Designing an antibody against holo-[acyl-carrier-protein] synthase

The target is bacterial holo-[acyl-carrier-protein] synthase: MTNIGIDLVKISRIQHAVERWGDRFLKRVFSSQEIDYCYQKKGRAIYASLAARFAAKEAFIKAVSEHVQEPVSWKDCEIGILEGGKPTLLVSECFRKQLFDANLQVSLSHDGDYAIALVFLNIQSHK

The starting antibody Fv, numbered sequentially along each chain, is: VH: QVQLQQPGAELVKPGASVKLSCKASGYTFTQFIMHWVKQRPGHGLEWIGEIVPLLDLPNYNEKIQKKATLTADKSSSTAFMQLSSLTSEDSAVYYCARSENLEYPDVWGAGTTVTVSS VL: DILLTQSPAILSVSPGERVSFSCRASQSVSDYLHWYQQRTNGSPRLLIKYASESVSGIPSRFSGSGSGTDFTLSINSVESEDIANYYCQQGYSVQLTFGSGTKLEIK

This is the structural model for those sequences.
Amino acid sequence: MTNIGIDLVKISRIQHAVERWGDRFLKRVFSSQEIDYCYQKKGRAIYASLAARFAAKEAFIKAVSEHVQEPVSWKDCEIGILEGGKPTLLVSECFRKQLFDANLQVSLSHDGDYAIALVFLNIQSHK
Amino acid sequence: QVQLQQPGAELVKPGASVKLSCKASGYTFTQFIMHWVKQRPGHGLEWIGEIVPLLDLPNYNEKIQKKATLTADKSSSTAFMQLSSLTSEDSAVYYCARSENLEYPDVWGAGTTVTVSS
Amino acid sequence: DILLTQSPAILSVSPGERVSFSCRASQSVSDYLHWYQQRTNGSPRLLIKYASESVSGIPSRFSGSGSGTDFTLSINSVESEDIANYYCQQGYSVQLTFGSGTKLEIK
């Protein structure tokens, strides 16, 4: 069984939120690892990287919503970086168990004032 | 003159849903946060959650059973709270309240009195 | 979850007296502690922010003090319009909480 979530986010809206609300906004949405990774970048690339991760979390929620029994928090999904810079999804143990350790994949991109994320969910049936 | 306009009352039947509105005026809606607070008769204040309208980003009180869904319409400067599966324990006044910085509400609406009865 | 305990539940004083309201947090909230007044049939009104900072439009008879876990709201000369419930609220956590409240009565 497969499902797809997609989300598109204005980078400037993420930038405005960070400028307005600072660390309290960041820590509410992103893990410390995500924040540290994004802030290694410079200038606009910081906000593009944050926006892409925000989009990925939204895309994850859309992809899994019919397969979980409670609302998904933004911190139930974290975007990690594999060797070579490839993004990956790290999911909280509670939801990982509900999804039967399903194969989750993520792809991120940005251009102009937009960041986009796609999450691919593949649940392997055991029945 | 910052104002948060809420309907005065809603009468609903058990098991039903209601969608409460909070229309903001006198400030830039997307530069602030909207909180929702419950107060049962003779009781104190209970924080339900908040929404960041700029991002359509809610955050809910983790210590209570989730009955609320928070949304915002940026074009009408209106925040919404939908309450579902209502019981008599949901009869209360529901306030919306604005905050600048995710830390404390500074301007409050007059509240909507929700009465759940058959 | 940060619990805010207010004591006593009811304060009864004469006009012109000084009164103090106590709020205790279950863990440190630094100075992210705020105070509200709610008159009967009214909405809450912000009185003090960040433990001790004044709020525009609030009478100078209201003041706040404390940090960490122990906080006090004071009215240096109580007036009849001060009959209300008083609540503390912490904003240290992203999970906001309110205290149980203290009712002020005037003899």

All structures and binding effects described here come from computation, and none has been measured.

Q: What does heavy-chain p.Val52Glu do to the starting design, our first parent?

A: It is predicted to be strongly deleterious. Val52, in CDR-H2, rests against target Trp21, whereas the mutant has no reliable pose. A charged carboxylate is probably a poor substitute for a small hydrophobic group beside that ring.

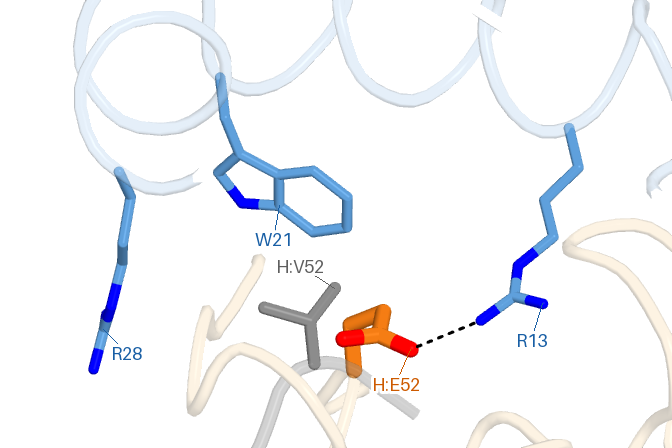
Heavy-chain p.Val52Glu with target Arg13, Trp21 and Arg28; close-ups show the old side chain in gray, the new in orange and target residues in blue. Dashes in these pictures mark polar contacts in a single prediction; the description keeps to bonds found in a majority of the models.

Q: How does heavy-chain p.Glu100Asp in CDR-H3 fare?

A: Predicted binding is reduced. Glu100 makes a backbone hydrogen bond with target Trp21, and with aspartate the complex cannot be modelled confidently. The charge is the same, so side-chain length may matter, though the contacts do not show how.

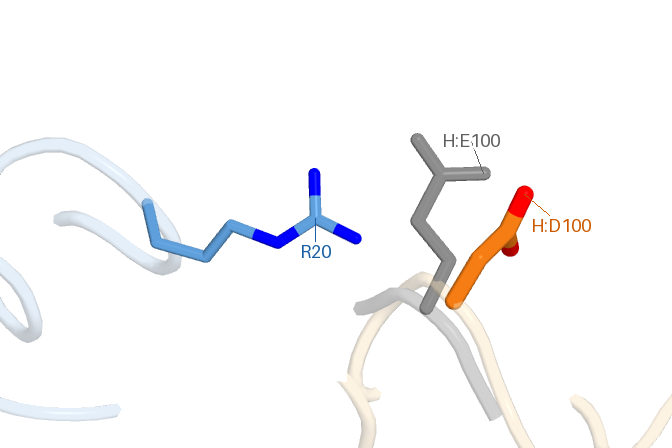
Heavy-chain p.Glu100Asp with target Arg20.

Q: What about heavy-chain p.Leu57Ile with light-chain p.Ser93Asn?

A: The pair sharply reduces predicted binding. Leu57 lies against target Phe25, Phe54 and Trp74, while Ser93 only grazes target Arg24. The mutant's placement is uncertain. Isoleucine branches closer to the backbone and might fit that aromatic patch badly, but either mutation could be responsible.

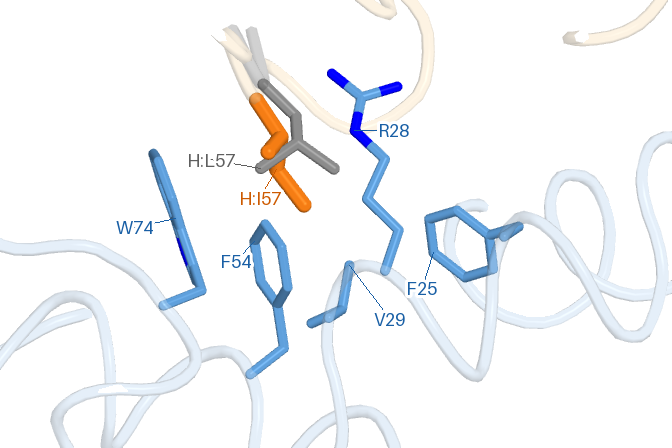
Heavy-chain p.Leu57Ile, overlaid on the parent's pose, with target Phe25, Arg28, Val29, Phe54 and Trp74.

Q: What happens with heavy-chain p.Asn59Gly and p.Leu102Val?

A: This design is predicted to be deleterious. In the parent, Asn59 contacts target Arg28, and Leu102 nestles among target Trp21, Arg24, Phe25 and Arg28. No dependable pose emerges for the mutant. Both mutations remove atoms beside Arg28, which may loosen the fit.

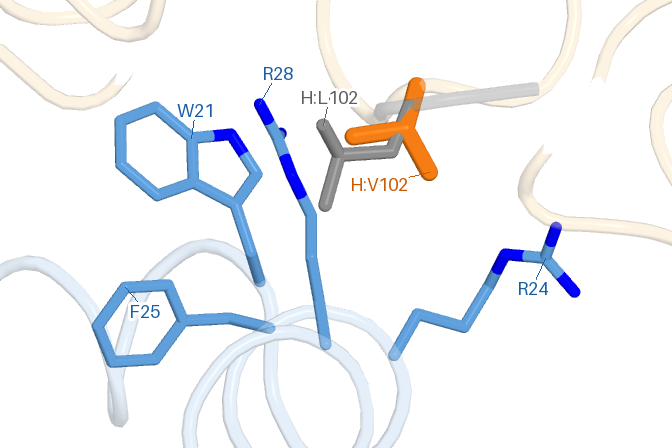
Heavy-chain p.Leu102Val, overlaid on the parent's pose, with target Trp21, Arg24, Phe25 and Arg28.

Q: And heavy-chain p.Leu102Phe with light-chain p.Tyr92Asp?

A: Predicted binding is greatly improved, and this design becomes the parent. Phe102 touches the same four target residues as leucine did. Its ring plausibly fills the space better, with aromatic neighbours and arginines to stack against. Asp92 gives up tyrosine's backbone hydrogen bond to target Arg24 and hardly reaches that residue, although its charge suits this basic surface. Heavy-chain Asn59 also stops packing against target Arg28. The gain belongs to the pair, since neither mutation is tested alone.

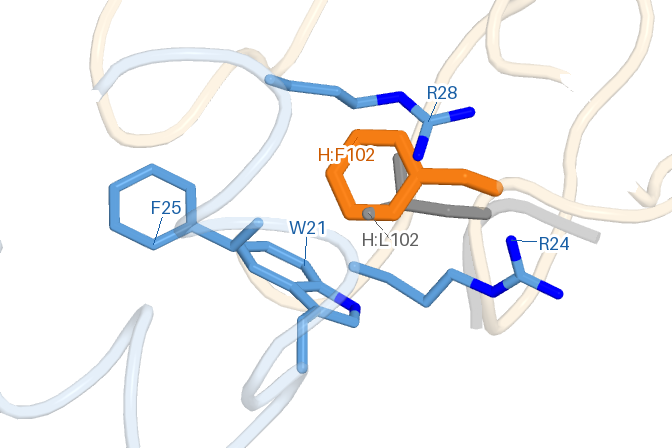
Heavy-chain p.Leu102Phe with target Trp21, Arg24, Phe25 and Arg28.

Q: What comes of heavy-chain p.Leu55Arg plus light-chain p.Tyr32Arg?

A: They are predicted to be highly deleterious. Leu55 sits against target Arg13, Ile14, Phe25 and Phe54, and Tyr32 against target Arg24. The mutant gives no trustworthy pose. Each new arginine would bring positive charge near a target arginine, so repulsion is a reasonable guess.

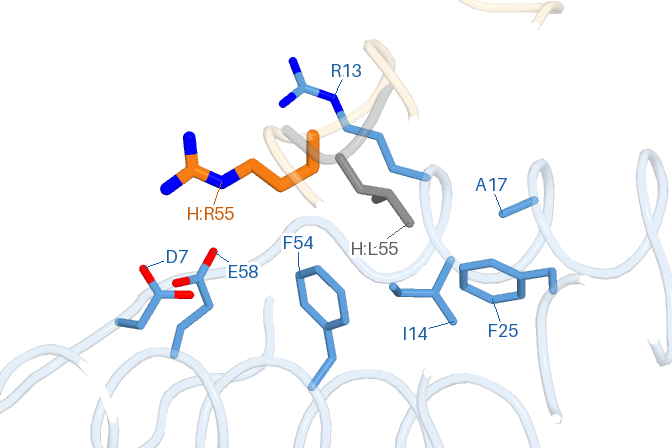
Heavy-chain p.Leu55Arg, overlaid on the parent's pose, with target Asp7, Arg13, Ile14, Ala17, Phe25, Phe54 and Glu58.

Q: How do heavy-chain p.Glu100Arg and light-chain p.Gly91Glu perform?

A: Predicted binding is much reduced. The parent has Glu100's backbone hydrogen bond to target Trp21 and a glancing contact between Gly91 and target Arg24, but the mutant cannot be placed with confidence. Losing glutamate at 100, crowding the space at 91, or both could be the cause.

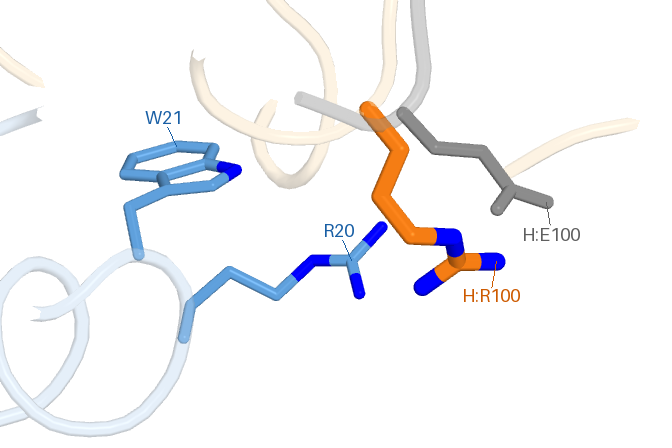
Heavy-chain p.Glu100Arg, overlaid on the parent's pose, with target Arg20 and Trp21.

Q: What is the effect of heavy-chain p.Asn101Gly with light-chain p.Tyr32Ala?

A: The combination is predicted to be deleterious. Heavy-chain residue 101 only brushes target Trp21, before and after. Ala32, however, has no consistent target contact, where tyrosine leaned on target Arg24. That lost packing may account for the result, as could a more flexible CDR-H3 with glycine.

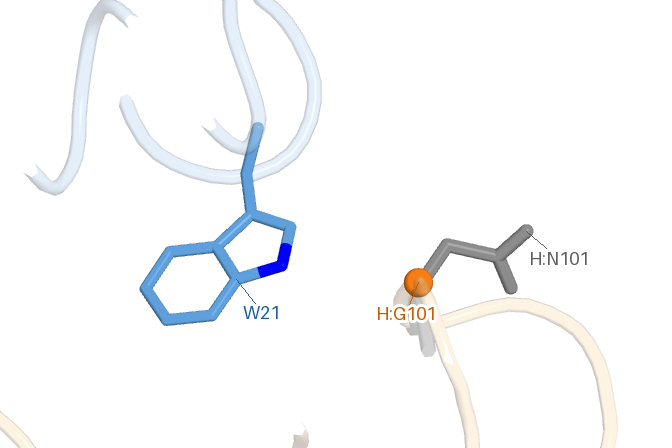
Heavy-chain p.Asn101Gly with target Trp21.

Q: What does light-chain p.Ser93Trp do?

A: Predicted binding is essentially unchanged, so the parent stays. Serine skims target Arg28, while Trp93 makes a backbone hydrogen bond with target Arg24. Meanwhile heavy-chain Pro58 loses a backbone hydrogen bond to target Trp74, and the two changes may cancel.

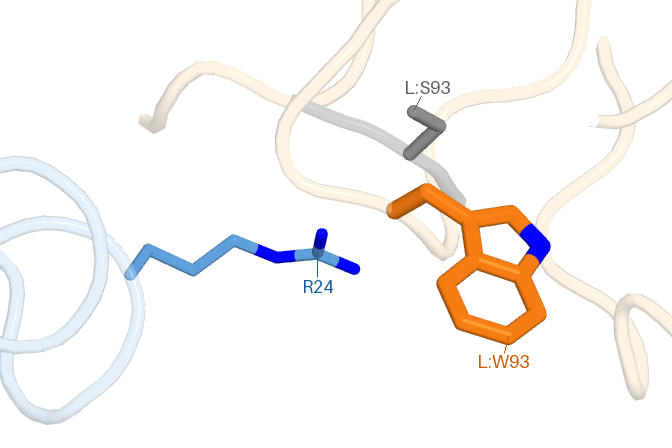
Light-chain p.Ser93Trp with target Arg24.

Q: What about heavy-chain p.Glu100Phe with light-chain p.Gly91Trp?

A: This pair is predicted to be severely deleterious. Large rings replace the glutamate bonded to target Trp21 and the glycine beside target Arg24, and no convincing pose results. Crowding is plausible, although the earlier aspartate design suggests that losing Glu100 is costly even without added bulk.

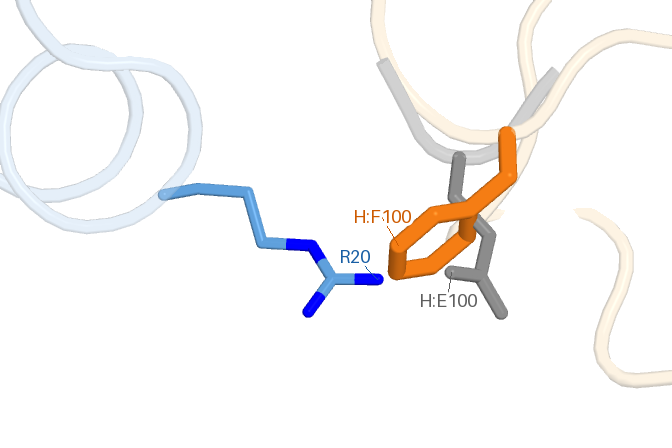
Heavy-chain p.Glu100Phe with target Arg20.

Q: How does the parent respond to heavy-chain p.Leu54Asn and p.Asn59Asp?

A: Predicted binding is reduced by a wide margin. Leu54 covers target Arg13, His16 and Ala17, whereas Asn54 keeps just a faint contact with Arg13. At 59, light contacts with target Arg28 and Trp74 give way to packing against Trp74, with no salt bridge. Lost hydrophobic cover on the target helix is a likely explanation, though it is not isolated.

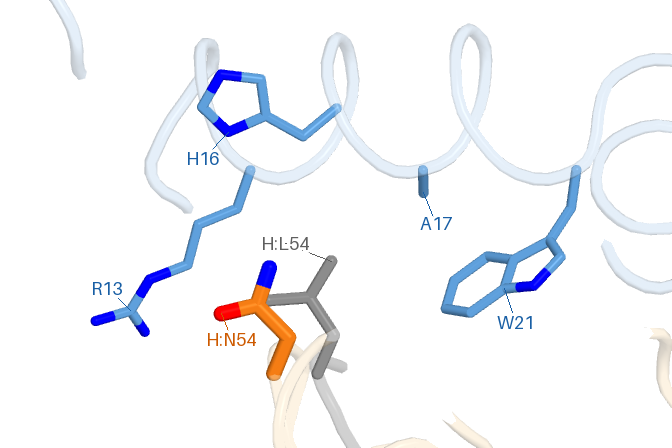
Heavy-chain p.Leu54Asn with target Arg13, His16, Ala17 and Trp21.

Q: What happens with heavy-chain p.Leu55Val?

A: It is predicted to be beneficial and is carried forward. Valine keeps leucine's contacts with target Arg13, Phe25 and Phe54 but drops the one with Ile14. A smaller hydrophobic side chain may settle in more easily, though the contacts alone do not explain the gain.

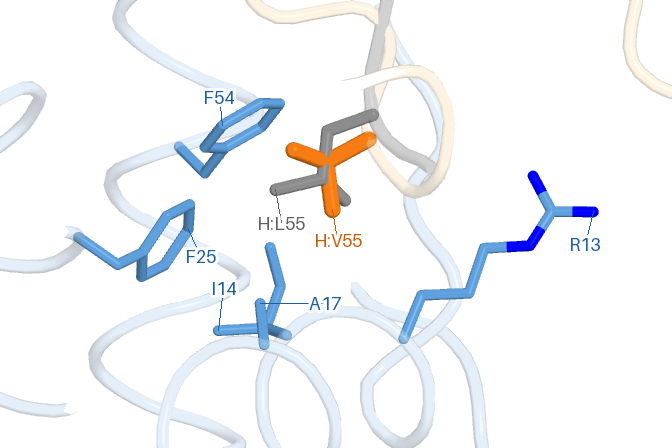
Heavy-chain p.Leu55Val with target Arg13, Ile14, Ala17, Phe25 and Phe54.

Q: What does heavy-chain p.Pro58Arg do?

A: Predicted binding is improved, giving a new parent. Proline packed against target Trp74. Arg58 makes a backbone hydrogen bond with that residue and a salt bridge with target Glu58, while heavy-chain Val55 now reaches target Ile14. Positive charge probably works here because it finds an acidic partner on an otherwise arginine-rich surface.

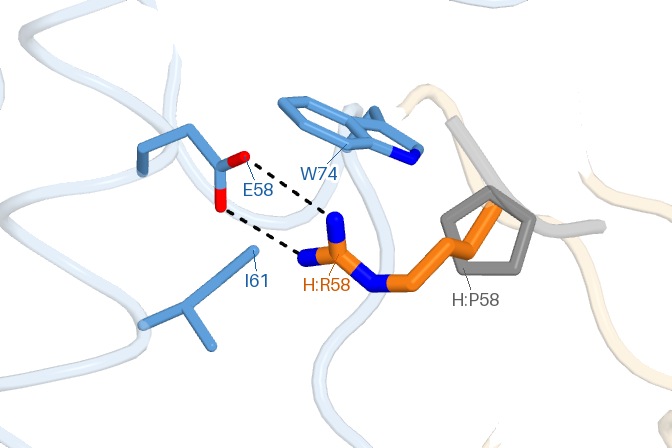
Heavy-chain p.Pro58Arg with target Glu58, Ile61 and Trp74.

Q: How do heavy-chain p.Gln31Glu and p.Glu103Asp fare?

A: Together they are predicted to be beneficial, and both join the parent. In CDR-H1, Glu31 keeps glutamine's backbone hydrogen bond to target Arg20, packs against it, and adds a salt bridge to it and a hydrogen bond to target His16. The shorter Asp103 retains the salt bridge with target Arg24 but loses the packing. The new bonds at 31 are a plausible source of the gain, but the two effects are not separated.

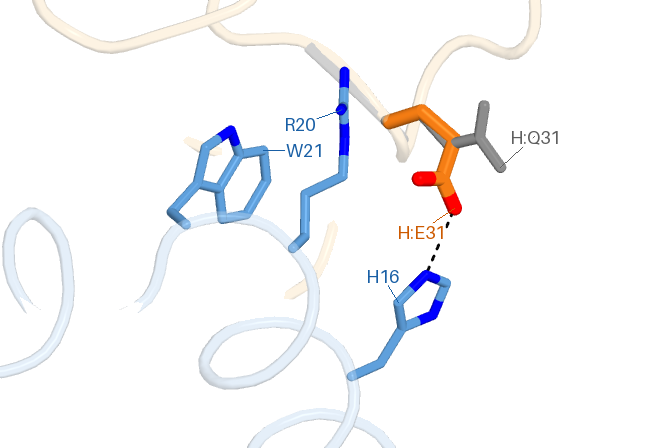
Heavy-chain p.Gln31Glu with target His16, Arg20 and Trp21.

Q: What comes of heavy-chain p.Leu57Pro with p.Phe102Val?

A: Predicted binding is greatly reduced. Pro57 keeps target Val29 and Trp74 but trades Phe25 for Phe54. Val102 touches the same four target residues as phenylalanine and adds a backbone hydrogen bond to Arg28. Elsewhere, heavy-chain Arg58, Asn59 and Tyr60 gain contacts with target Trp74, Arg28 and Pro71 respectively, while heavy-chain Glu31 and Leu54 lose packing against target Arg20 and Arg13. The interface seems to shift, perhaps because proline reshapes CDR-H2 or valine underfills its site, and the new contacts apparently do not compensate.

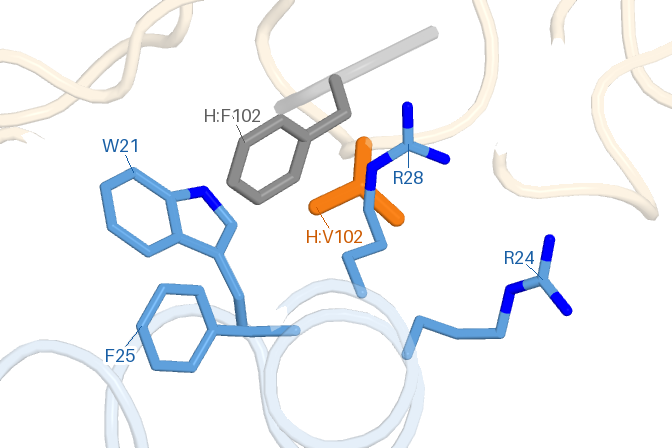
Heavy-chain p.Phe102Val with target Trp21, Arg24, Phe25 and Arg28.

The best design overall carries heavy-chain p.Gln31Glu, p.Leu55Val, p.Pro58Arg, p.Leu102Phe and p.Glu103Asp, plus light-chain p.Tyr92Asp. Its interface is modelled confidently, and its predicted binding is greatly improved over the start.

Its sequence is: VH: QVQLQQPGAELVKPGASVKLSCKASGYTFTEFIMHWVKQRPGHGLEWIGEIVPLVDLRNYNEKIQKKATLTADKSSSTAFMQLSSLTSEDSAVYYCARSENFDYPDVWGAGTTVTVSS VL: DILLTQSPAILSVSPGERVSFSCRASQSVSDYLHWYQQRTNGSPRLLIKYASESVSGIPSRFSGSGSGTDFTLSINSVESEDIANYYCQQGDSVQLTFGSGTKLEIK

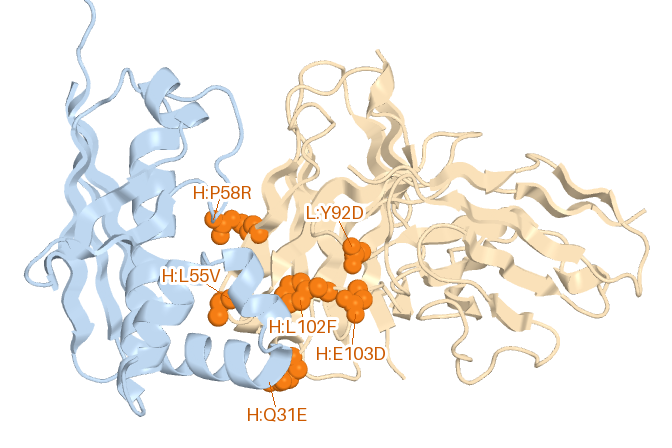
The final complex, with the target in pale blue, the antibody in pale orange and side chains that differ from the start as orange spheres.

So what does this target want? The predictions favor a hydrophobic centre, supplied mostly by the heavy chain. Ile33 and Val52 meet target Trp21, and Leu54 covers the helix around target His16 and Ala17. A compact valine at 55 and leucine at 57 share the patch formed by target Phe25, Phe54 and Trp74. The best design places an aromatic ring at 102, among target Trp21, Arg24, Phe25 and Arg28.

Around that centre, the predictions favor matched charges: acids at heavy-chain 31, 103 and 50 for target Arg20, Arg24 and Arg28 respectively, and arginine at heavy-chain 58 for target Glu58. They also support keeping heavy-chain Glu100 and light-chain Tyr32 and Gly91.

They disfavor glutamate at heavy-chain 52 and even aspartate at 100. With less certainty, because these mutations come in pairs, they also argue against asparagine at heavy-chain 54, isoleucine or proline at 57, valine at 102, and new arginines facing the target's own.